Side-chain swaps in an antibody Fv against methionine--tRNA ligase

Target, methionine--tRNA ligase (possibly a single domain): MSQENSNPPANSGVPSQDVEGSRITIEDFSRIQMRVGQIVEAEKVAGSRKLMKLRVDIGDEVRQVVAGIAEAYDSATLLNRKVVVVVNLKPARLMGVESNGMIVAASVDGRPVLATFTEEVPNGSLLK

Starting Fv: VH: EVTLKESGPALVKPTQTLTLTCTFSGFSALKRGAEAGWIRQPPGKALEWLANIQLLNAKVYNPSLKNRLTISKDTSKNQVVLTMTNMDPVDTATYYCARDDFEEGMVWGQGTMVTVSS VL: DIQMTQSPSSLSASVGDRVTITCLASEDVKDSLAWYQQKPGKAPKLLIYAASNLKSGVPSRFSGSGSGTDYTLTISSLQPEDFATYYCQQYLFDKWTFGGGTKVEIK

Co-folded model of the target and the binder:
Amino acid sequence: MSQENSNPPANSGVPSQDVEGSRITIEDFSRIQMRVGQIVEAEKVAGSRKLMKLRVDIGDEVRQVVAGIAEAYDSATLLNRKVVVVVNLKPARLMGVESNGMIVAASVDGRPVLATFTEEVPNGSLLK
Amino acid sequence: EVTLKESGPALVKPTQTLTLTCTFSGFSALKRGAEAGWIRQPPGKALEWLANIQLLNAKVYNPSLKNRLTISKDTSKNQVVLTMTNMDPVDTATYYCARDDFEEGMVWGQGTMVTVSS
Amino acid sequence: DIQMTQSPSSLSASVGDRVTITCLASEDVKDSLAWYQQKPGKAPKLLIYAASNLKSGVPSRFSGSGSGTDYTLTISSLQPEDFATYYCQQYLFDKWTFGGGTKVEIK
Repeated sequence: MSQENSNPPANSGVPSQDVEGSRITIEDFSRIQMRVGQIVEAEKVAGSRKLMKLRVDIGDEVRQVVAGIAEAYDSATLLNRKVVVVVNLKPARLMGVESNGMIVAASVDGRPVLATFTEEVPNGSLLK
Repeated sequence: EVTLKESGPALVKPTQTLTLTCTFSGFSALKRGAEAGWIRQPPGKALEWLANIQLLNAKVYNPSLKNRLTISKDTSKNQVVLTMTNMDPVDTATYYCARDDFEEGMVWGQGTMVTVSS
Repeated sequence: DIQMTQSPSSLSASVGDRVTITCLASEDVKDSLAWYQQKPGKAPKLLIYAASNLKSGVPSRFSGSGSGTDYTLTISSLQPEDFATYYCQQYLFDKWTFGGGTKVEIK
């Protein structure tokens, strides 16, 4: 069991938690839908320092996703790569380019490292 | 237009912990596509980066100060908070928050002067 | 971690002069480099990002060049409002390392 680092105030009887350290319920987590995606197109966003525009096959459709990975990945190396896609985020515009999802990556001292799969998996497979 | 405003104490005694809050106004810059951080500048000296917080709360710290710094954010309040422990007179500086929205670079706050003295 | 060496630390120049300021990074920063102007009592103002891209609204007499580890800010014809301190900044992977600054003073 991890050692909780909070030292809650005694006055409430409920441990204090900062916003970042708050635990979530399985019900909260279940609202997030993730799928296996395969990158079928990749192109740096013109004028951007970090943004890559991706077309990602999530099984039943191909979606445009914008991701801040261009400092770490060249377009050519991204093609056909299997990635983890959050598919139920509201759309956003980044430098005028619409994004309909999020590609999951680790932050290794600031550098994005894409999450992938250790075995071959069909595009669109749900993550559990 | 996004504006940033730093708030916190102007005077801190040696050994105390400094807590600074950066509040974002206007366009909601703490949502998708934005990252935030802190920089300081001692009087008459160069800019020194302290910490950044990335979109999904991953953090990057200046290695020389890492053991003294904690950065966090509260997107519901449009705030980023920096905590720096064990303050010393050499930490006297203007502290700036900044936001990077992946476009043409950073937007800076006006800065807040923090003096550390007995 | 990446170190930024900025030179010169100060210079004196006249209105109309061409001014050149250099930054050397200890390793390749992949053009993730910005230049800032700072006047006393004010926050730094972004001039150049991605090594050579002029920020909107910045006069065209400012330009950035270089790649890899060697970067340069040039002011083609110095104006009275350009007397300030200039900083380079690398920002590769969200590590914001600044150079030591160059104070540009009136001759």

The site spanned several strands and loops of the target. It offered a basic pair, R49 and K50, near the hydrophobic L51 and M95, a packing surface formed by E71, A72, G110, R111 and P112, and further contacts at E20, D109 and around G101. Nothing was measured by experiment: all structures and binding effects were computational predictions.

Binder residues are marked HC (heavy chain) or LC (light chain), and unmarked residues belong to the target. Numbering is sequential along each chain and follows no antibody scheme. Each design was made from, and compared with, the parent sequence, meaning the best design up to that point.

1. The swap HC F102->E replaced a CDR-H3 phenylalanine that had rested against K50 and L51. Predicted binding improved relative to the parent sequence. The glutamate hydrogen-bonded to S48 and lay against K50 and M95. The pose shifted, bringing HC V60 onto D109, while HC R32 lost its hydrogen bond to S99 and HC N57 left E20. An acidic hydrogen-bond acceptor probably suited this basic loop better than an aromatic ring did. The swap was carried forward.

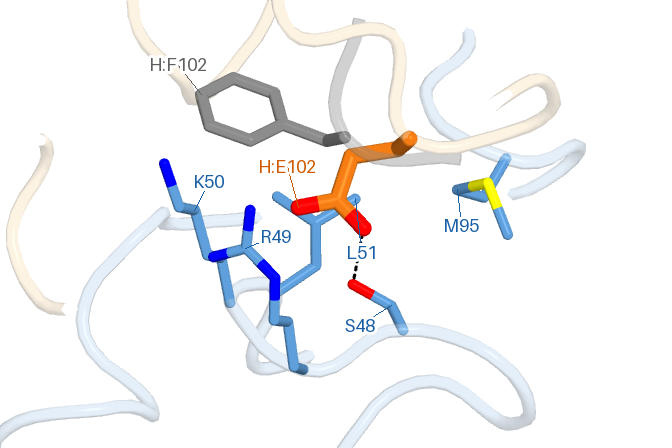
HC F102->E, with the old side chain in gray, the new one in orange, and target residues S48, R49, K50, L51 and M95 in blue. These views use one predicted model apiece and draw its polar contacts as dashes; only those that persist from model to model count as bonds in the text.

2. In CDR-L3, LC Y91->S removed a ring that had leaned on R49. The affinity prediction was an improvement over the parent sequence. Serine formed a hydrogen bond to R49, and in the adjusted pose HC R32 regained its bond to S99 and met M102. A small hydroxyl side chain may have given the arginine both room and a polar partner, although the contacts gained elsewhere could also have contributed. This swap joined the parent sequence.

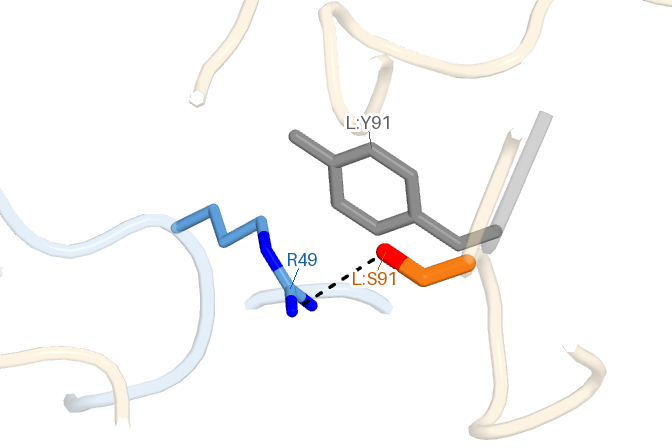
LC Y91->S beside target residue R49.

3. HC E102->T exchanged the glutamate that had hydrogen-bonded to S48 and the R49 backbone while touching K50 and M95. This design was predicted to bind more weakly than the parent sequence. Threonine kept only the contact with M95, and as the pose moved, HC R32 lost its packing against L94. The short, neutral side chain apparently lacked the reach and charge to engage the basic loop, so polarity alone did not seem enough. Glutamate was retained.

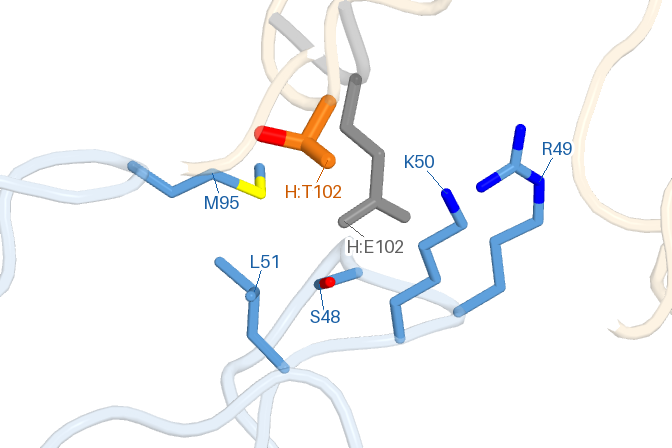
HC E102->T with target residues S48, R49, K50, L51 and M95.

4. The swap HC E35->V was made in CDR-H1, where the glutamate had formed a salt bridge with K50. The computed outcome for binding was essentially no change. Valine only grazed K50, so an ion pair had gone at no evident cost. Salt bridges often repay little more than the cost of stripping water from their charges, and K50 also had a partner in LC D94, which may explain the tolerance. The parent sequence stood.

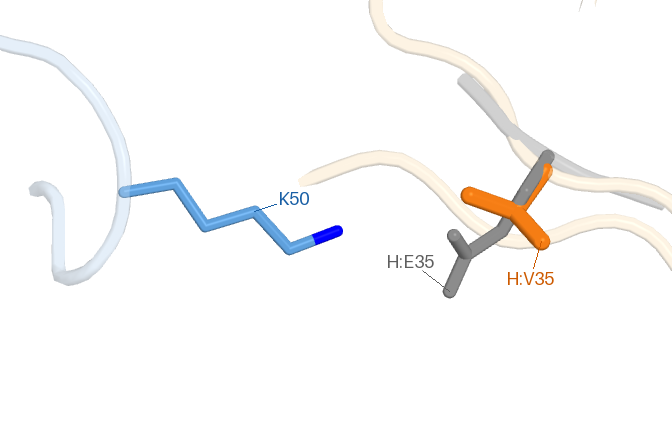
HC E35->V beside target residue K50.

5. HC E35->R reversed the charge of that same partner of K50, and HC L55->F altered a CDR-H2 residue with no lasting target contact. Predicted binding was about unchanged relative to the parent sequence. The arginine lay against K50 despite their like charges, and the phenylalanine found no steady partner. With acidic, nonpolar and basic residues all accommodated, HC position 35 seemed to contribute little. Neither swap was kept.

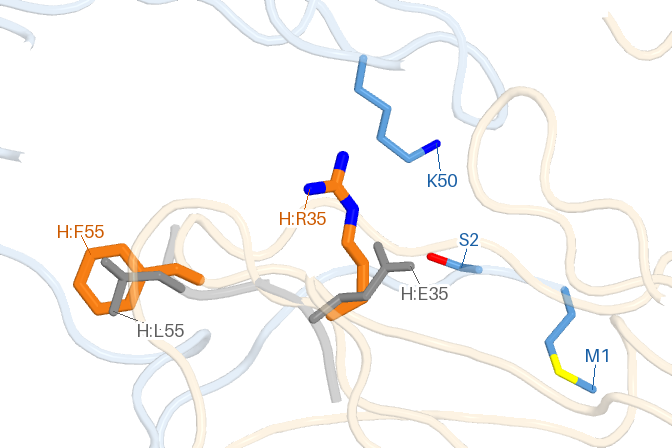
HC E35->R and HC L55->F with target residues M1, S2 and K50.

6. HC N57->S was paired with LC F93->N. The HC asparagine had only brushed V19, whereas the LC phenylalanine had covered E71, A72, G110, R111 and P112 and bonded to E71 through its own backbone. Modelled affinity declined from that of the parent sequence. In a shifted pose, HC S57 made no stable contact, and LC N93 kept the backbone bond but packed against only G110 and R111. Loss of the ring's broad contact was the likelier cause, though the pairing left this uncertain. Both swaps were dropped.

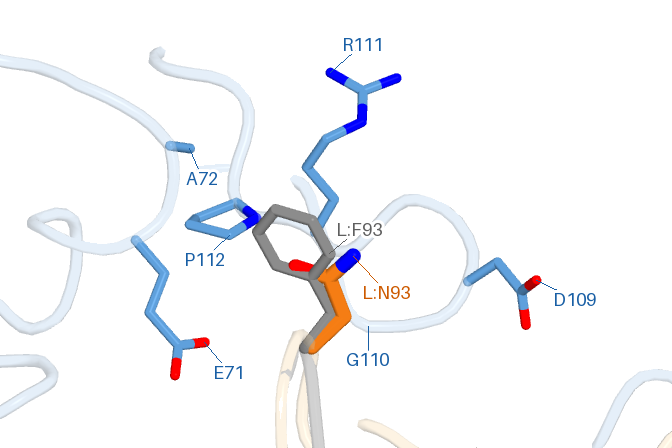
LC F93->N with target residues E71, A72 and D109 through P112.

7. LC F93->N, replacing the same broadly packed ring, was evaluated with HC E103->D, at a glutamate that had rested on M95 and hydrogen-bonded to its backbone. This binder was expected to bind more weakly than the parent sequence. The pose moved, and the shorter HC D103 held the hydrogen bond but gave up the packing. LC N93 again lost packing with E71, A72 and P112. Two declines sharing one swap pointed to the aromatic ring as important, although its removal was never tested alone. The parent sequence was kept.

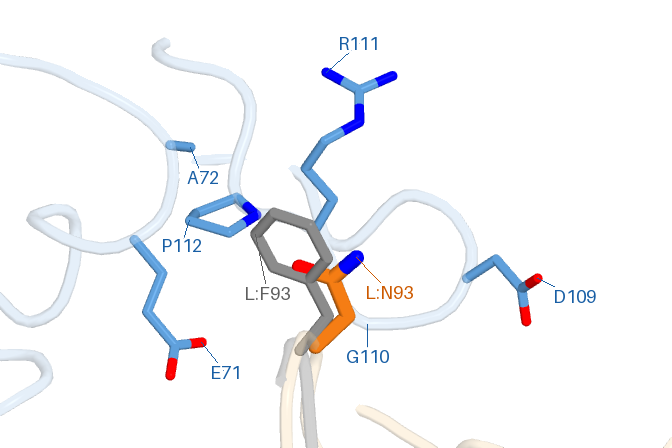
LC F93->N shown against target residues E71, A72, D109, G110, R111 and P112.

8. Two swaps were made together, HC R32->V and HC N57->Y. The CDR-H1 arginine had hydrogen-bonded to S99 and the backbones of V66 and G101 while lying against L94 and M102, and the asparagine had scarcely reached V19. The predicted outcome for binding was a decline. The binder settled differently, with HC V32 touching only L94 and HC Y57 resting on E20. Valine was probably too small to replace the arginine's network, but an effect of the tyrosine could not be excluded. Neither swap went forward.

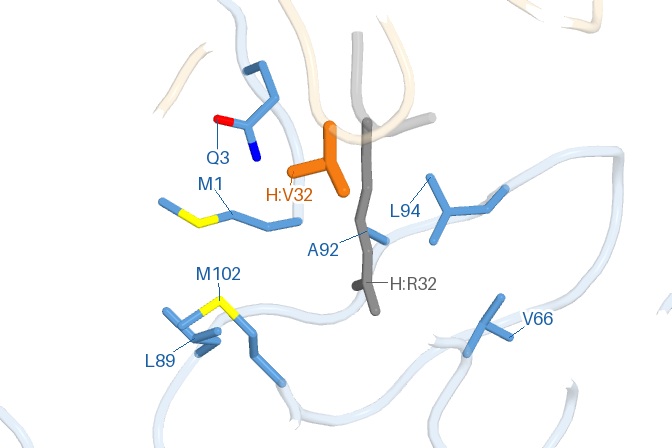
HC R32->V with target residues including V66, L89, A92, L94 and M102.

9. HC L55->H changed a leucine that had made no persistent contact with the target. The computed binding call was about level with the parent sequence. Histidine likewise stayed unengaged, as phenylalanine had in design 5, which suggested that the position lay outside the working interface. Leucine remained.

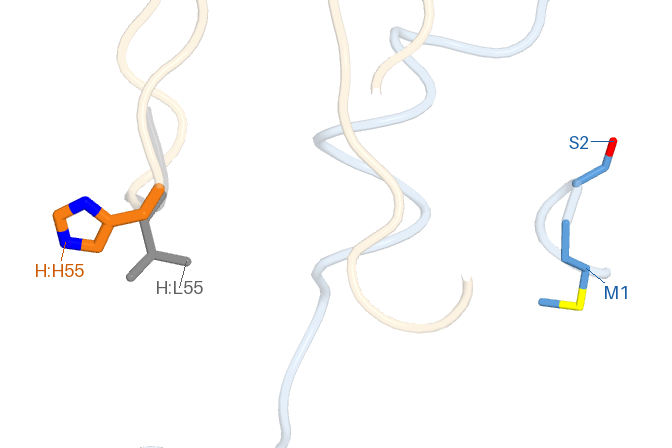
HC L55->H with target residues M1 and S2.

10. LC K95->Q replaced a CDR-L3 lysine that had lain against D109 and formed a salt bridge with it. Predicted affinity showed no clear departure from the parent sequence. Glutamine hydrogen-bonded to the D109 backbone, while HC K66 gained a salt bridge to D109 and HC S72 met E20. These new contacts may have offset the lost ion pair. The swap was not adopted.

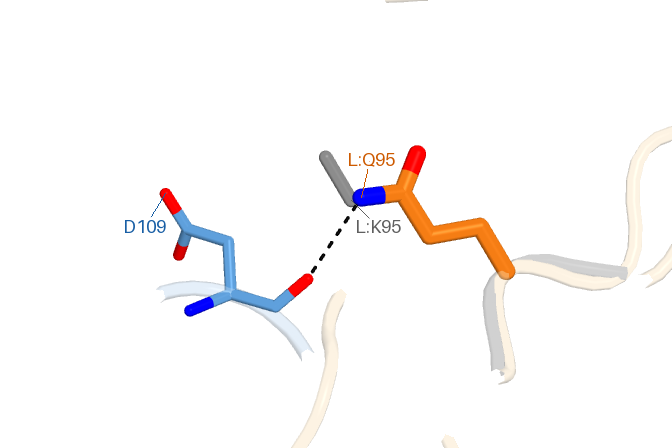
LC K95->Q beside target residue D109.

11. HC R32->Y put a ring in place of the arginine that had bonded to V66, S99 and G101 and touched L94 and M102. The design was predicted to bind about as strongly as the parent sequence. Tyrosine kept a bond to the V66 backbone and nestled against L51, A67, G68 and L94. In the altered pose, HC L30 reached L94 and HC Q54 hydrogen-bonded to S107 and the G110 backbone. In exchange, HC E35 lost its bridge to K50, HC L56 its packing with M102, and HC E102 its packing with S48. Gains and losses appeared to balance, and arginine stayed.

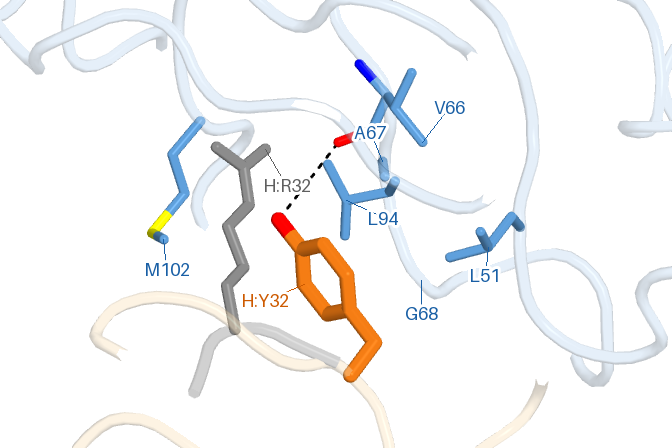
HC R32->Y, with the old binder laid onto the new pose, among target residues L51, V66, A67, G68, L94 and M102.

12. The swap LC D94->N neutralized an aspartate that had bridged to K50 but also sat near the like-charged E71. The modelled outcome for binding was little or no change. Asparagine hydrogen-bonded to K50, so a neutral polar contact seemed sufficient here. The parent sequence was left as it was.

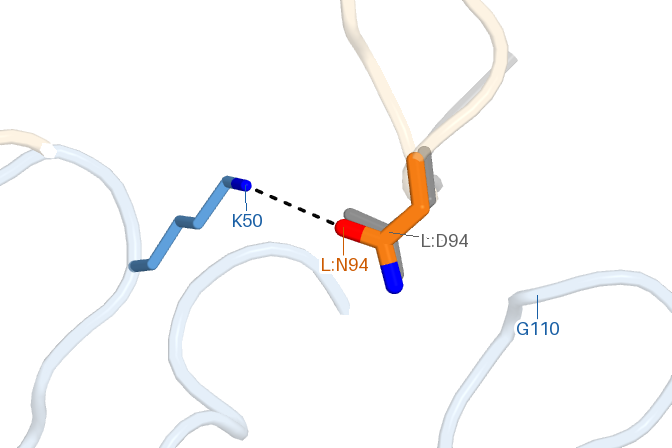
LC D94->N with target residues K50 and G110.

13. HC R32->Y was combined with HC L55->F, replacing both the arginine that had engaged V66, L94, S99, G101 and M102 and the leucine that had no steady partner. Predicted binding was roughly unchanged relative to the parent sequence. The pose shifted, and this time tyrosine lay against L94 and M102 without a hydrogen bond, while HC F55 remained unengaged. Together with designs 8 and 11, this suggested that size and reach mattered more at HC position 32 than any particular bond. Neither swap was retained.

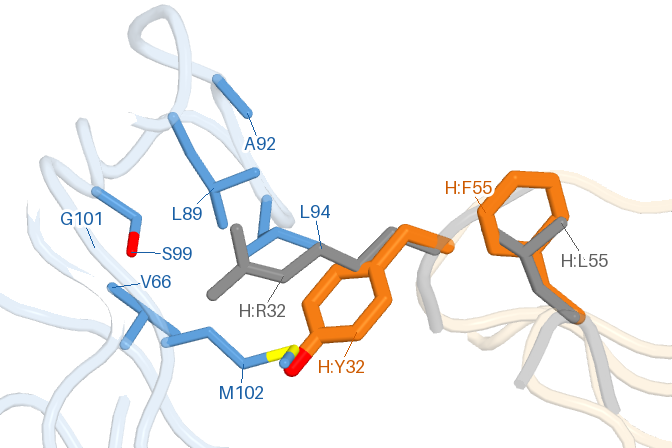
HC R32->Y and HC L55->F with target residues including V66, L94, S99, G101 and M102.

14. HC E35->V, at the glutamate bridged to K50, was joined by HC Q54->D. The CDR-H2 glutamine had bonded to S107 and G110 in the starting Fv but had no steady contact in the parent sequence. Computed affinity improved over that of the parent sequence. HC V35 hardly reached K50, HC D54 found no regular partner, and in the new pose HC R32 lost its contacts with S99 and M102. The contacts did not explain the gain. Because HC E35->V alone had been neutral in design 4, the aspartate was implicated, either by itself or in concert with the valine. Both swaps were carried forward.

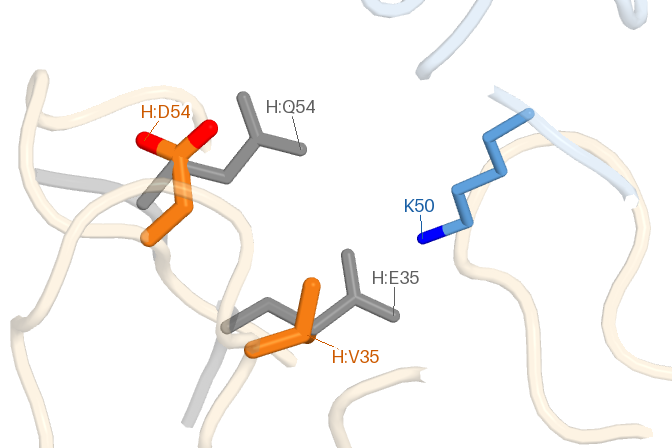
HC E35->V and HC Q54->D with target residue K50.

15. LC D94->N was evaluated in the new parent sequence, where the aspartate still formed a salt bridge with K50. This binder was expected to bind about as strongly as the parent sequence. Asparagine again made a hydrogen bond to K50. Even with HC E35 gone, the lysine did not appear to require a salt bridge. Aspartate was kept.

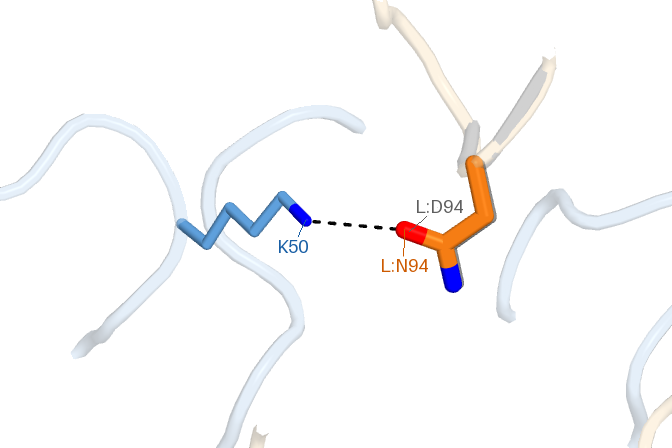
LC D94->N beside target residue K50.

The best of the series was design 14, which carried HC E35->V, HC Q54->D, HC F102->E and LC Y91->S. It was predicted to bind far better than the starting Fv, and its interface was modelled with confidence.

Final Fv: VH: EVTLKESGPALVKPTQTLTLTCTFSGFSALKRGAVAGWIRQPPGKALEWLANIDLLNAKVYNPSLKNRLTISKDTSKNQVVLTMTNMDPVDTATYYCARDDEEEGMVWGQGTMVTVSS VL: DIQMTQSPSSLSASVGDRVTITCLASEDVKDSLAWYQQKPGKAPKLLIYAASNLKSGVPSRFSGSGSGTDYTLTISSLQPEDFATYYCQQSLFDKWTFGGGTKVEIK

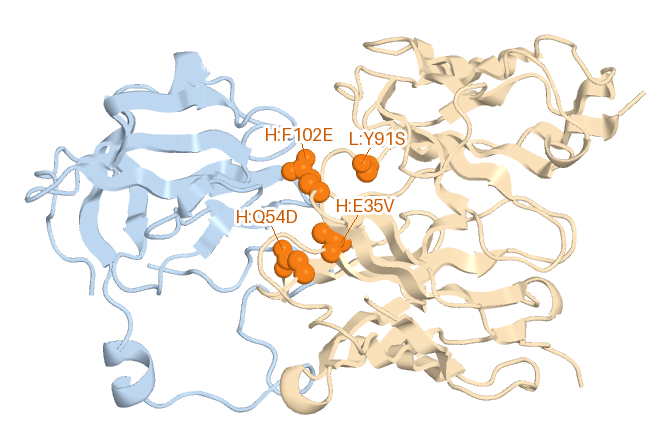
The whole final complex, with the target in pale blue, the binder in pale orange and the side chains that differ from the start as orange spheres.

Against this target, the predictions favored well-placed polar partners for the loop from S48 to K50. Glutamate was preferred to phenylalanine or threonine at HC position 102, where in the final model it hydrogen-bonded to S48 and the R49 backbone and formed a salt bridge with R49. At LC position 91, a small serine bonded to R49 was preferred to tyrosine. Aspartate at HC position 54 with valine at HC position 35 was also favored, for no evident structural reason.

Elsewhere the predictions leaned toward large side chains: phenylalanine at LC position 93 to span E71, A72 and G110 through P112, and arginine or tyrosine at HC position 32 beside L94. Shrinking either looked best avoided, although that evidence came from paired swaps. HC position 55 tolerated each residue tried, and the salt bridges from HC E35, LC D94 and LC K95 could each be given up with little predicted effect. The models thus favored a close polar fit around R49 and broad packing nearby over simply pairing every charge on the target.